# A minibinder against the putative acetyltransferase YdaF

The starting design is a helical minibinder of 63 residues that lies across a β-sheet of its target, the putative ribosomal N-acetyltransferase YdaF from an unclassified member of the Acidobacteriota. Every structure described here is a prediction, and every binding outcome is inferred from those predictions without any measurement.

Target sequence: MPAAIAVSGAPITLRPVQPADAPCLLAWRREPSVGRHQPLREMTLSELHAELATLRPSELWRGEGSRFQWLVLAGWKPVGWITLFVVSWEHGLAEIGYALGTEHQGKGWMRPALAQLLRELFTRTSLYRIEARCACGNVASRRLLERLGFREEGVLRGYFRLRGERLDNCLYALLRPDWAAGAFAGPETGRS

Starting design: MTVLEKILSKMTAHDQTALQAYLDEMRRRNKREGRSPVLTDEEILKFAQEFMEGTGQPPVDLN

The binder's second helix runs from His14 and Asp15, beside target Glu131, Arg133 and Tyr159, to Glu25, Arg28 and Arg29, beside the target loops carrying Ser66, Trp89 and Glu90. Between these ends, binder Tyr22 and the third helix's Phe51 rest on target Phe85 and Val87. The binder's tail continues past target Glu95, Tyr159 and Phe160.

Each variant carries one edit to the binder and is compared with the template, the best design so far.

## The Trp89 loop and the Phe85–Val87 surface

Glu25Phe replaces a glutamate that lies against target Trp89 and hydrogen-bonds to its backbone. The variant is predicted to bind far more weakly, and it cannot be placed on the target with confidence. A phenyl ring cannot make that hydrogen bond, and its bulk may also be awkward beside the loop.

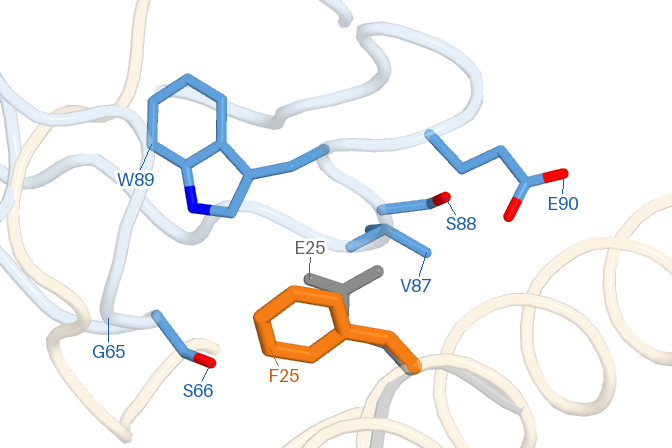
Glu25Phe, overlaid on the template's pose near target Ser88, Trp89 and Glu90, with the old side chain gray, the new one orange and target residues blue. Throughout, dashed lines are the polar contacts of just the one model drawn; the text counts only contacts that most of the models share.

Tyr22His changes the ring that covers target Phe85 and Val87. Computed binding goes down sharply. Histidine keeps Phe85 and hydrogen-bonds to target Ser66, but no longer reaches Val87, and binder Glu25 and Arg28 lose contacts with the Trp89 loop. The smaller, more polar ring probably covers this hydrophobic surface poorly.

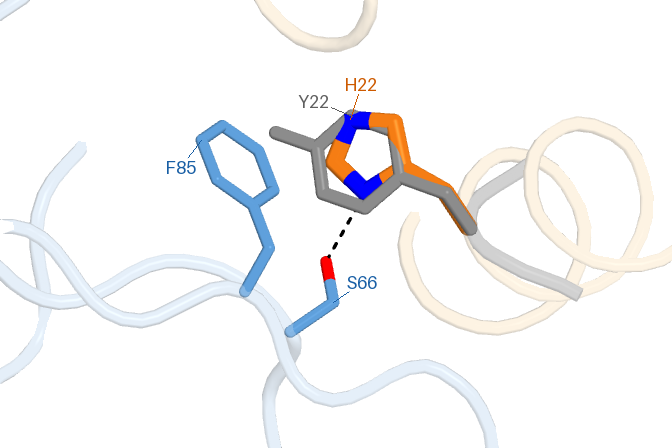
Tyr22His beside target Ser66 and Phe85, with the template overlaid on the new pose.

Phe51Leu alters the other binder residue resting on target Phe85 and Val87. It is predicted to weaken binding greatly. Leucine touches the same residues, so the contacts alone do not explain the loss; the shape of the phenyl ring may matter, either at the interface or within the binder's own fold.

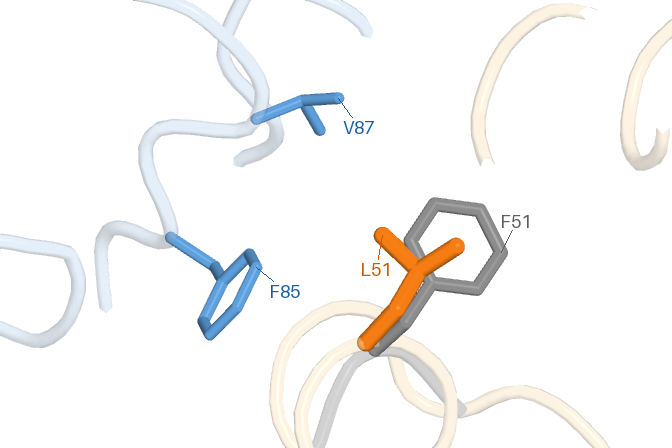
Phe51Leu beside target Phe85 and Val87.

Glu25Asp shortens the side chain that meets target Trp89 by one methylene. Computed binding is essentially unchanged, and the template is retained. Aspartate preserves the hydrogen bond to the Trp89 backbone while leaning on target Ser88 instead. Set beside the phenylalanine variant, this suggests that the carboxylate matters more than the exact length.

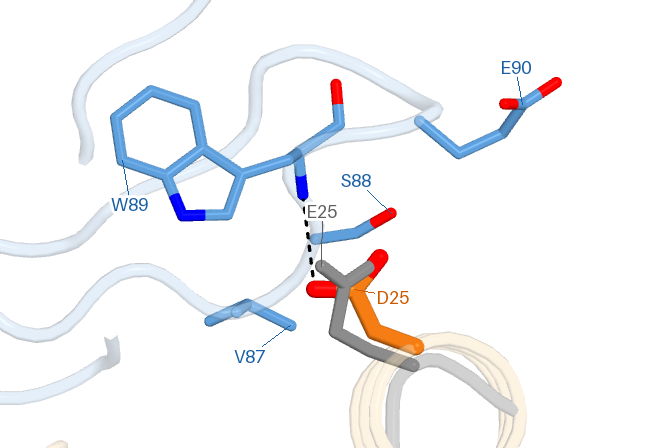
Glu25Asp near target Ser88, Trp89 and Glu90.

## Polar contacts at Arg133, Ser66 and Tyr159

Asp15Ser removes a carboxylate that forms a salt bridge with target Arg133 and a hydrogen bond with target Tyr159. The variant is predicted to bind worse. Serine finds no lasting partner and the binder shifts, with Tyr22 leaving target Val87 and Glu25 trading the backbone of target Trp89 for that of Gly65. The aspartate therefore seems to help hold the whole helix in register.

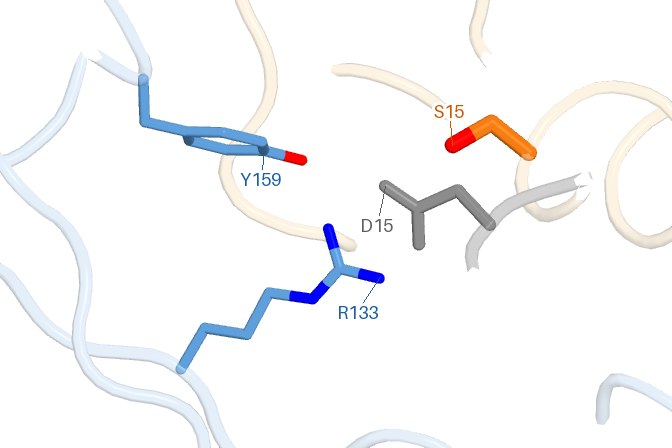
Asp15Ser beside target Arg133 and Tyr159.

Arg29Gln edits the far end of the same helix, where the arginine hydrogen-bonds to target Ser66. The prediction for binding hardly moves. Glutamine makes no persistent contact with the target, which implies that this peripheral hydrogen bond contributes little, perhaps because water can readily replace it.

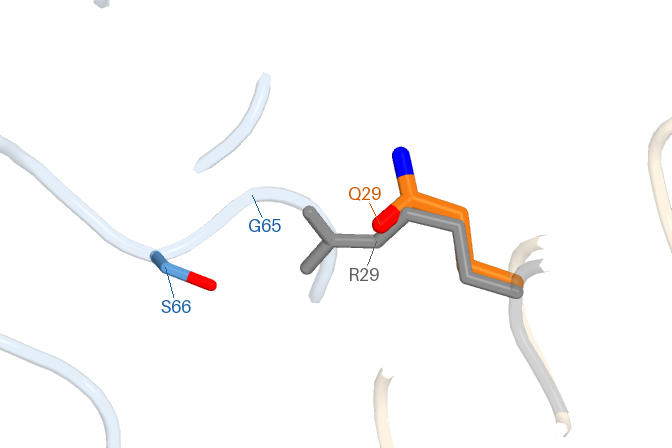
Arg29Gln near target Gly65 and Ser66.

In the tail, Gln57Met replaces an amide that rests on target Tyr159 and hydrogen-bonds to it. Computed binding goes up, and the variant becomes the template. Methionine gives up the hydrogen bond but stays against the ring. Binder Asp15, Glu53 and Thr55 gain packing with target Tyr159, Arg41 and Phe85 respectively, while binder Arg28 loses its salt bridge to target Glu90. A flexible, nonpolar side chain may suit the aromatic surface better and let its neighbours settle closer.

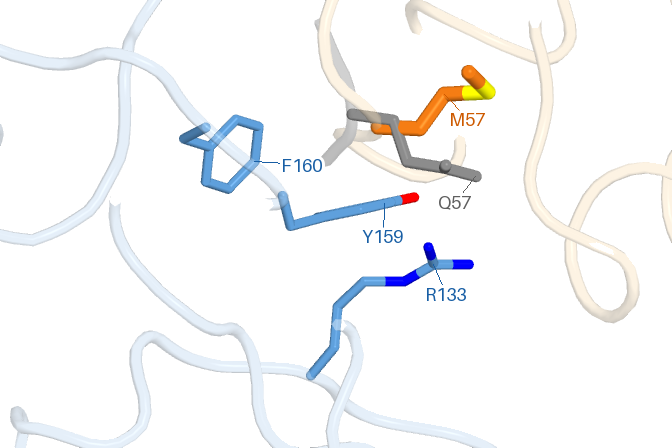
Gln57Met near target Arg133, Tyr159 and Phe160.

## The third helix and the tail over Phe85

Glu50Ser, made with Met57 now in place, shortens a residue that only grazes target Phe85. The edit is predicted to weaken binding. Serine hydrogen-bonds to target Glu51 and Arg67, but the binder moves, and His14 loses target Glu131 and Leu171 while Thr12 leaves target Tyr159. The new local bonds appear to come at the cost of contacts across the interface.

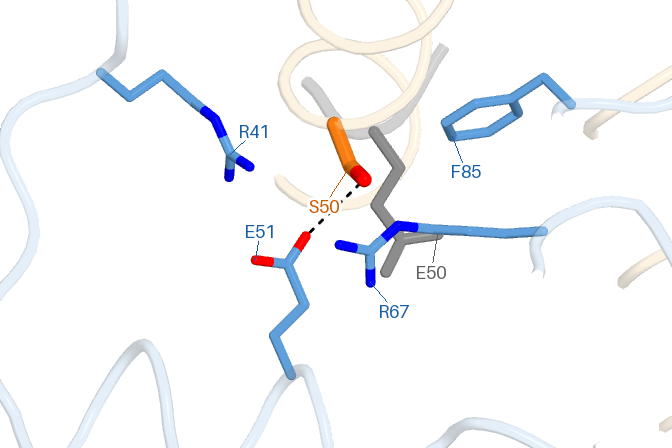
Glu50Ser near target Glu51, Arg67 and Phe85, with the template overlaid on the new pose.

Phe51Trp enlarges a ring that, in this template, makes only light contact with target Phe85 and Val87. This variant is predicted to bind much worse. Tryptophan presses on Phe85 but has no contact with Val87. Since both a smaller and a larger hydrophobic residue fare badly, the space seems closely matched to phenylalanine, however modest its direct contact.

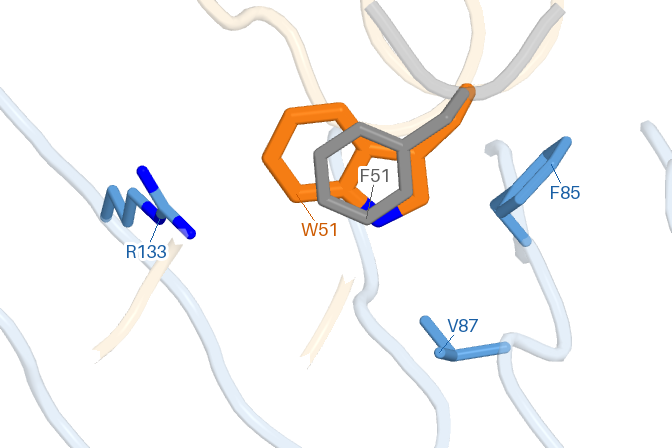
Phe51Trp near target Phe85, Val87 and Arg133.

Gly54Leu adds a side chain at the end of the third helix, where glycine just brushes target Phe85. Here computed binding goes down. Leucine does reach target Arg67 and Phe85, so the added contact brings no net benefit. Glycine often ends a helix with backbone angles that other residues find costly, which could account for the result.

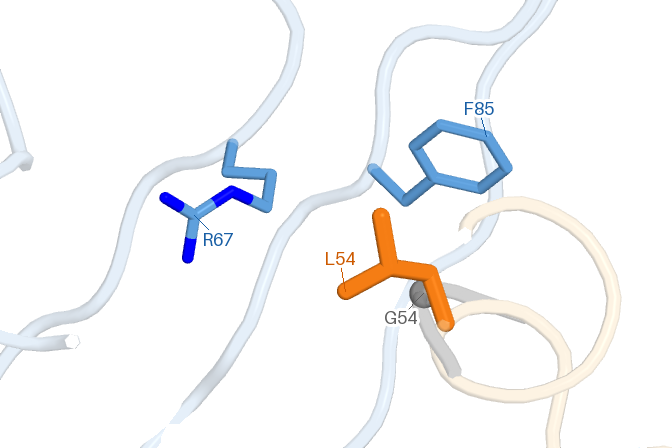
Gly54Leu beside target Arg67 and Phe85.

Thr55Trp puts a large ring in place of a threonine lying against target Phe85 and Glu95. The variant is predicted to bind about as well as the template and is not carried forward. Tryptophan extends to target Val87 and Arg133, and the backbone of binder Gly56 hydrogen-bonds to Glu95 and Arg133. Binder Glu53, however, loses its salt bridge with target Arg41, so gains and losses may cancel.

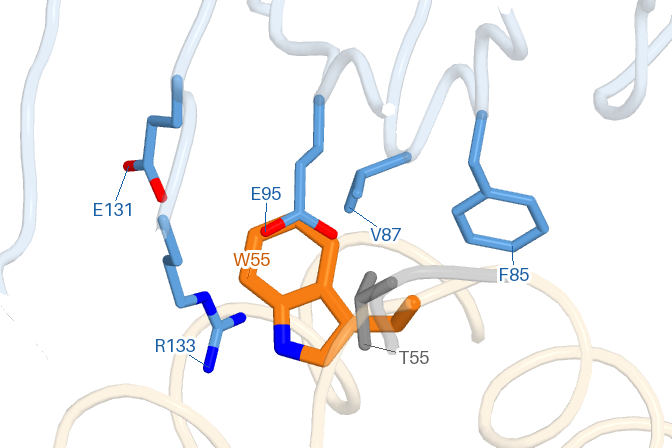
Thr55Trp among target Phe85, Val87, Glu95 and Arg133.

## The second helix from Arg133 to Trp89

Tyr22Leu substitutes an aliphatic side chain for the ring that now spans target Ser66, Phe85 and Val87. A large fall in computed binding follows, and no reliable pose emerges. Together with the histidine variant, this suggests that neither hydrophobicity nor a ring is enough by itself, and that the site needs the breadth and reach of tyrosine.

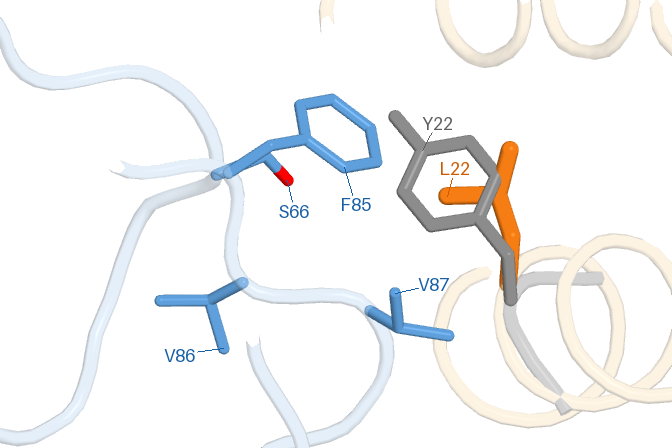
Tyr22Leu, overlaid on the template's pose near target Ser66, Phe85 and Val87.

Asp15Met exchanges the acid paired with target Arg133 and Tyr159 for a longer, nonpolar residue. It is predicted to weaken binding severely. Methionine still lies against Tyr159, but the salt bridge and hydrogen bond are gone, and new contacts elsewhere do not compensate. Serine and methionine both lack the negative charge, the likely requirement here. The greater cost of methionine may come from placing a hydrophobic group beside the arginine.

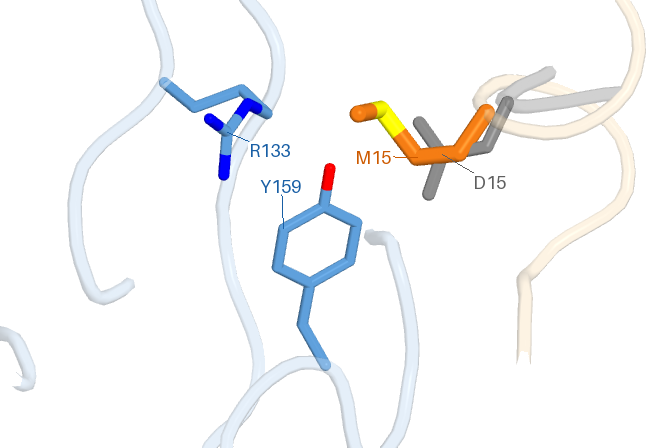
Asp15Met beside target Arg133 and Tyr159.

Glu25Leu replaces the glutamate that sits on target Ser88 and Trp89 and bonds to the Trp89 backbone. The variant is predicted to bind far more weakly, with no dependable placement on the target. Leucine is much closer to glutamate in size than phenylalanine is, so bulk alone is an unlikely explanation. Of the replacements tried here, only aspartate keeps the hydrogen bond, and only aspartate is tolerated.

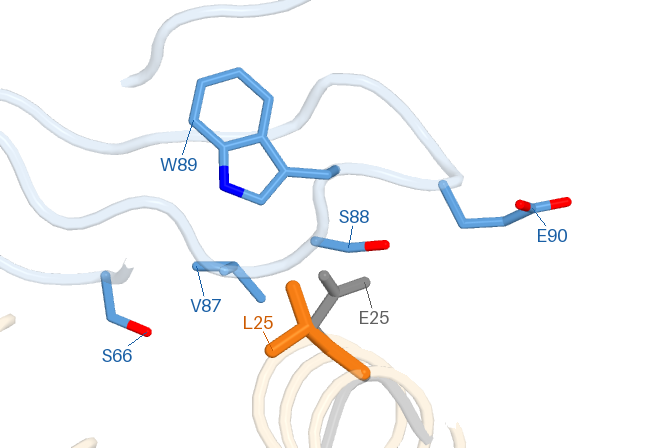
Glu25Leu, overlaid on the template's pose near target Ser88, Trp89 and Glu90.

## Positions around the interface

Glu43Gln neutralizes a residue of the third helix that has no regular contact with the target. Computed binding stays about level. Glutamine likewise remains clear of the target, and the charge at this position seems to matter little.

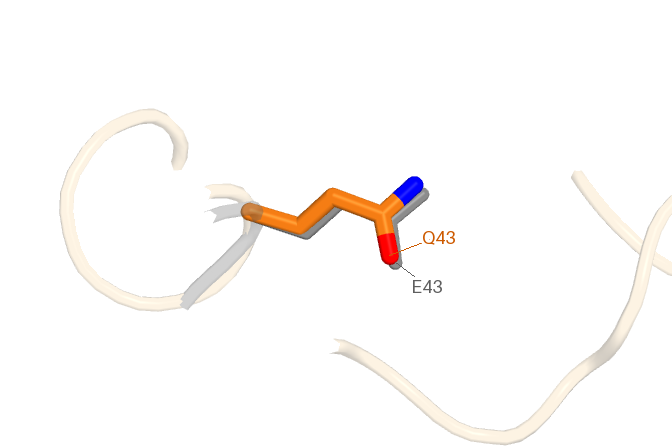
Glu43Gln, with no target residue close enough to be drawn.

Met26His changes a residue that makes only glancing contact with target Ser66. No real difference in binding is predicted. Histidine has no stable contact of its own; binder Glu25 gains hydrogen bonds to target Ser88 and the Glu90 backbone, while Asp15 loses its packing on target Tyr159. These small rearrangements appear to balance, and the template stands.

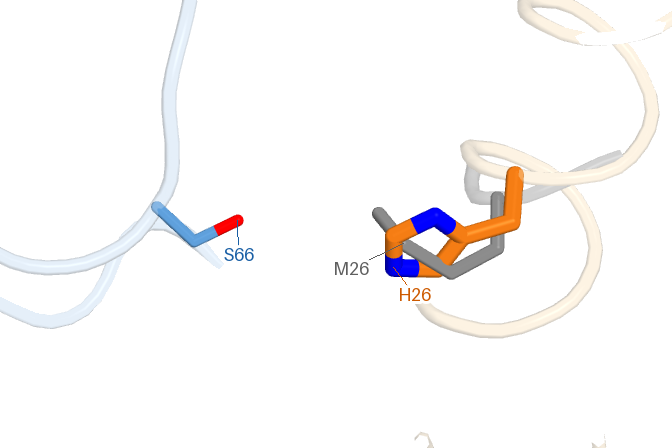
Met26His near target Ser66.

Ala18Lys places a long, basic side chain where alanine scarcely reaches target Val87. This variant is predicted to bind more tightly and becomes the template. Lysine lies along Val87 and forms salt bridges with target Glu95 and Glu131, and the backbone of binder Gly56 gains a hydrogen bond to Glu95. Its hydrocarbon stem suits the valine while its amine meets the acids. That pairing apparently outweighs both the like charge of nearby target Arg133 and the loss of Asp15's packing on Tyr159.

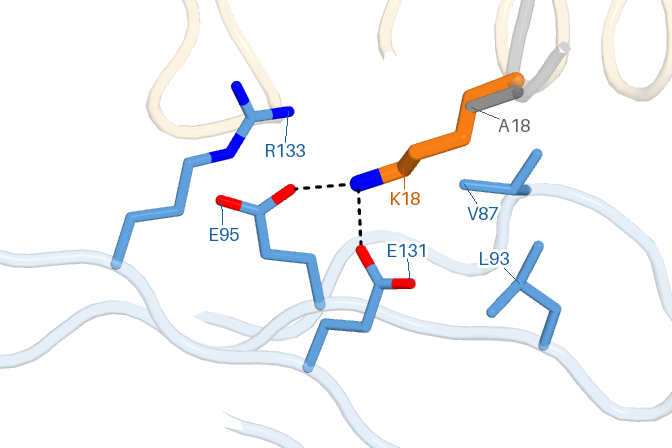
Ala18Lys among target Val87, Glu95, Glu131 and Arg133.

Ala21Arg lengthens the residue one helical turn further on, which lightly touches target Val87, Ser88 and His91. Computed binding is much the same, and the edit is not kept. Arginine rests against His91 but forms no salt bridge, which may be why it fails to repeat the gain from Lys18.

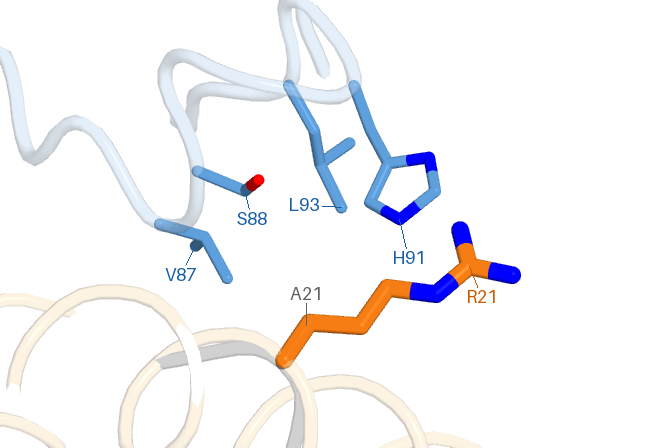
Ala21Arg near target Val87, Ser88, His91 and Leu93.

## The resulting interface

The best design combines Gln57Met and Ala18Lys. It is predicted to bind far better than the starting design, and its interface is modelled with confidence.

Final design: MTVLEKILSKMTAHDQTKLQAYLDEMRRRNKREGRSPVLTDEEILKFAQEFMEGTGMPPVDLN

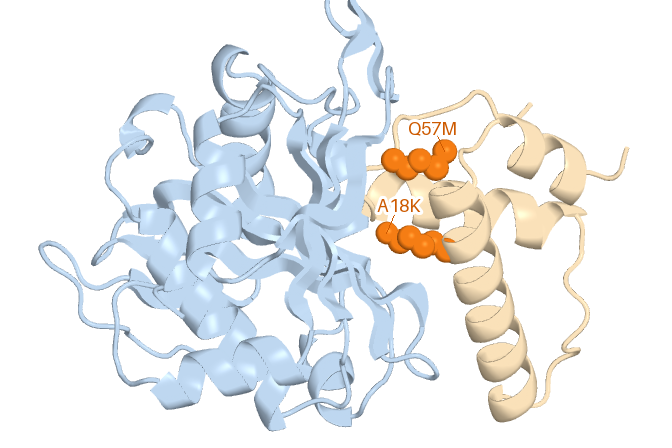
The final complex, with the target pale blue, the binder pale orange and the side chains that differ from the start shown as orange spheres.

The predictions favor a binder with an aromatic centre and well-placed charges around it. Over target Phe85 and Val87, they favor tyrosine at binder position 22 and phenylalanine at 51. They call for a carboxylate at 15 to meet target Arg133 and Tyr159, and for glutamate or aspartate at 25 to bond to the backbone of target Trp89. Lysine at 18 adds a positive charge for target Glu95 and Glu131, and methionine at 57 is preferred to glutamine beside target Tyr159. Positions 21, 26, 29, 43 and 55 each tolerate the replacement tried, without a predicted gain.

The predictions argue against resizing either central ring, removing the acid at 15 or 25, shortening Glu50 to serine, or putting a bulky side chain in place of Gly54. Added contact is not sufficient in itself: what they favor is contact that matches the local chemistry of the target and leaves the binder's pose undisturbed.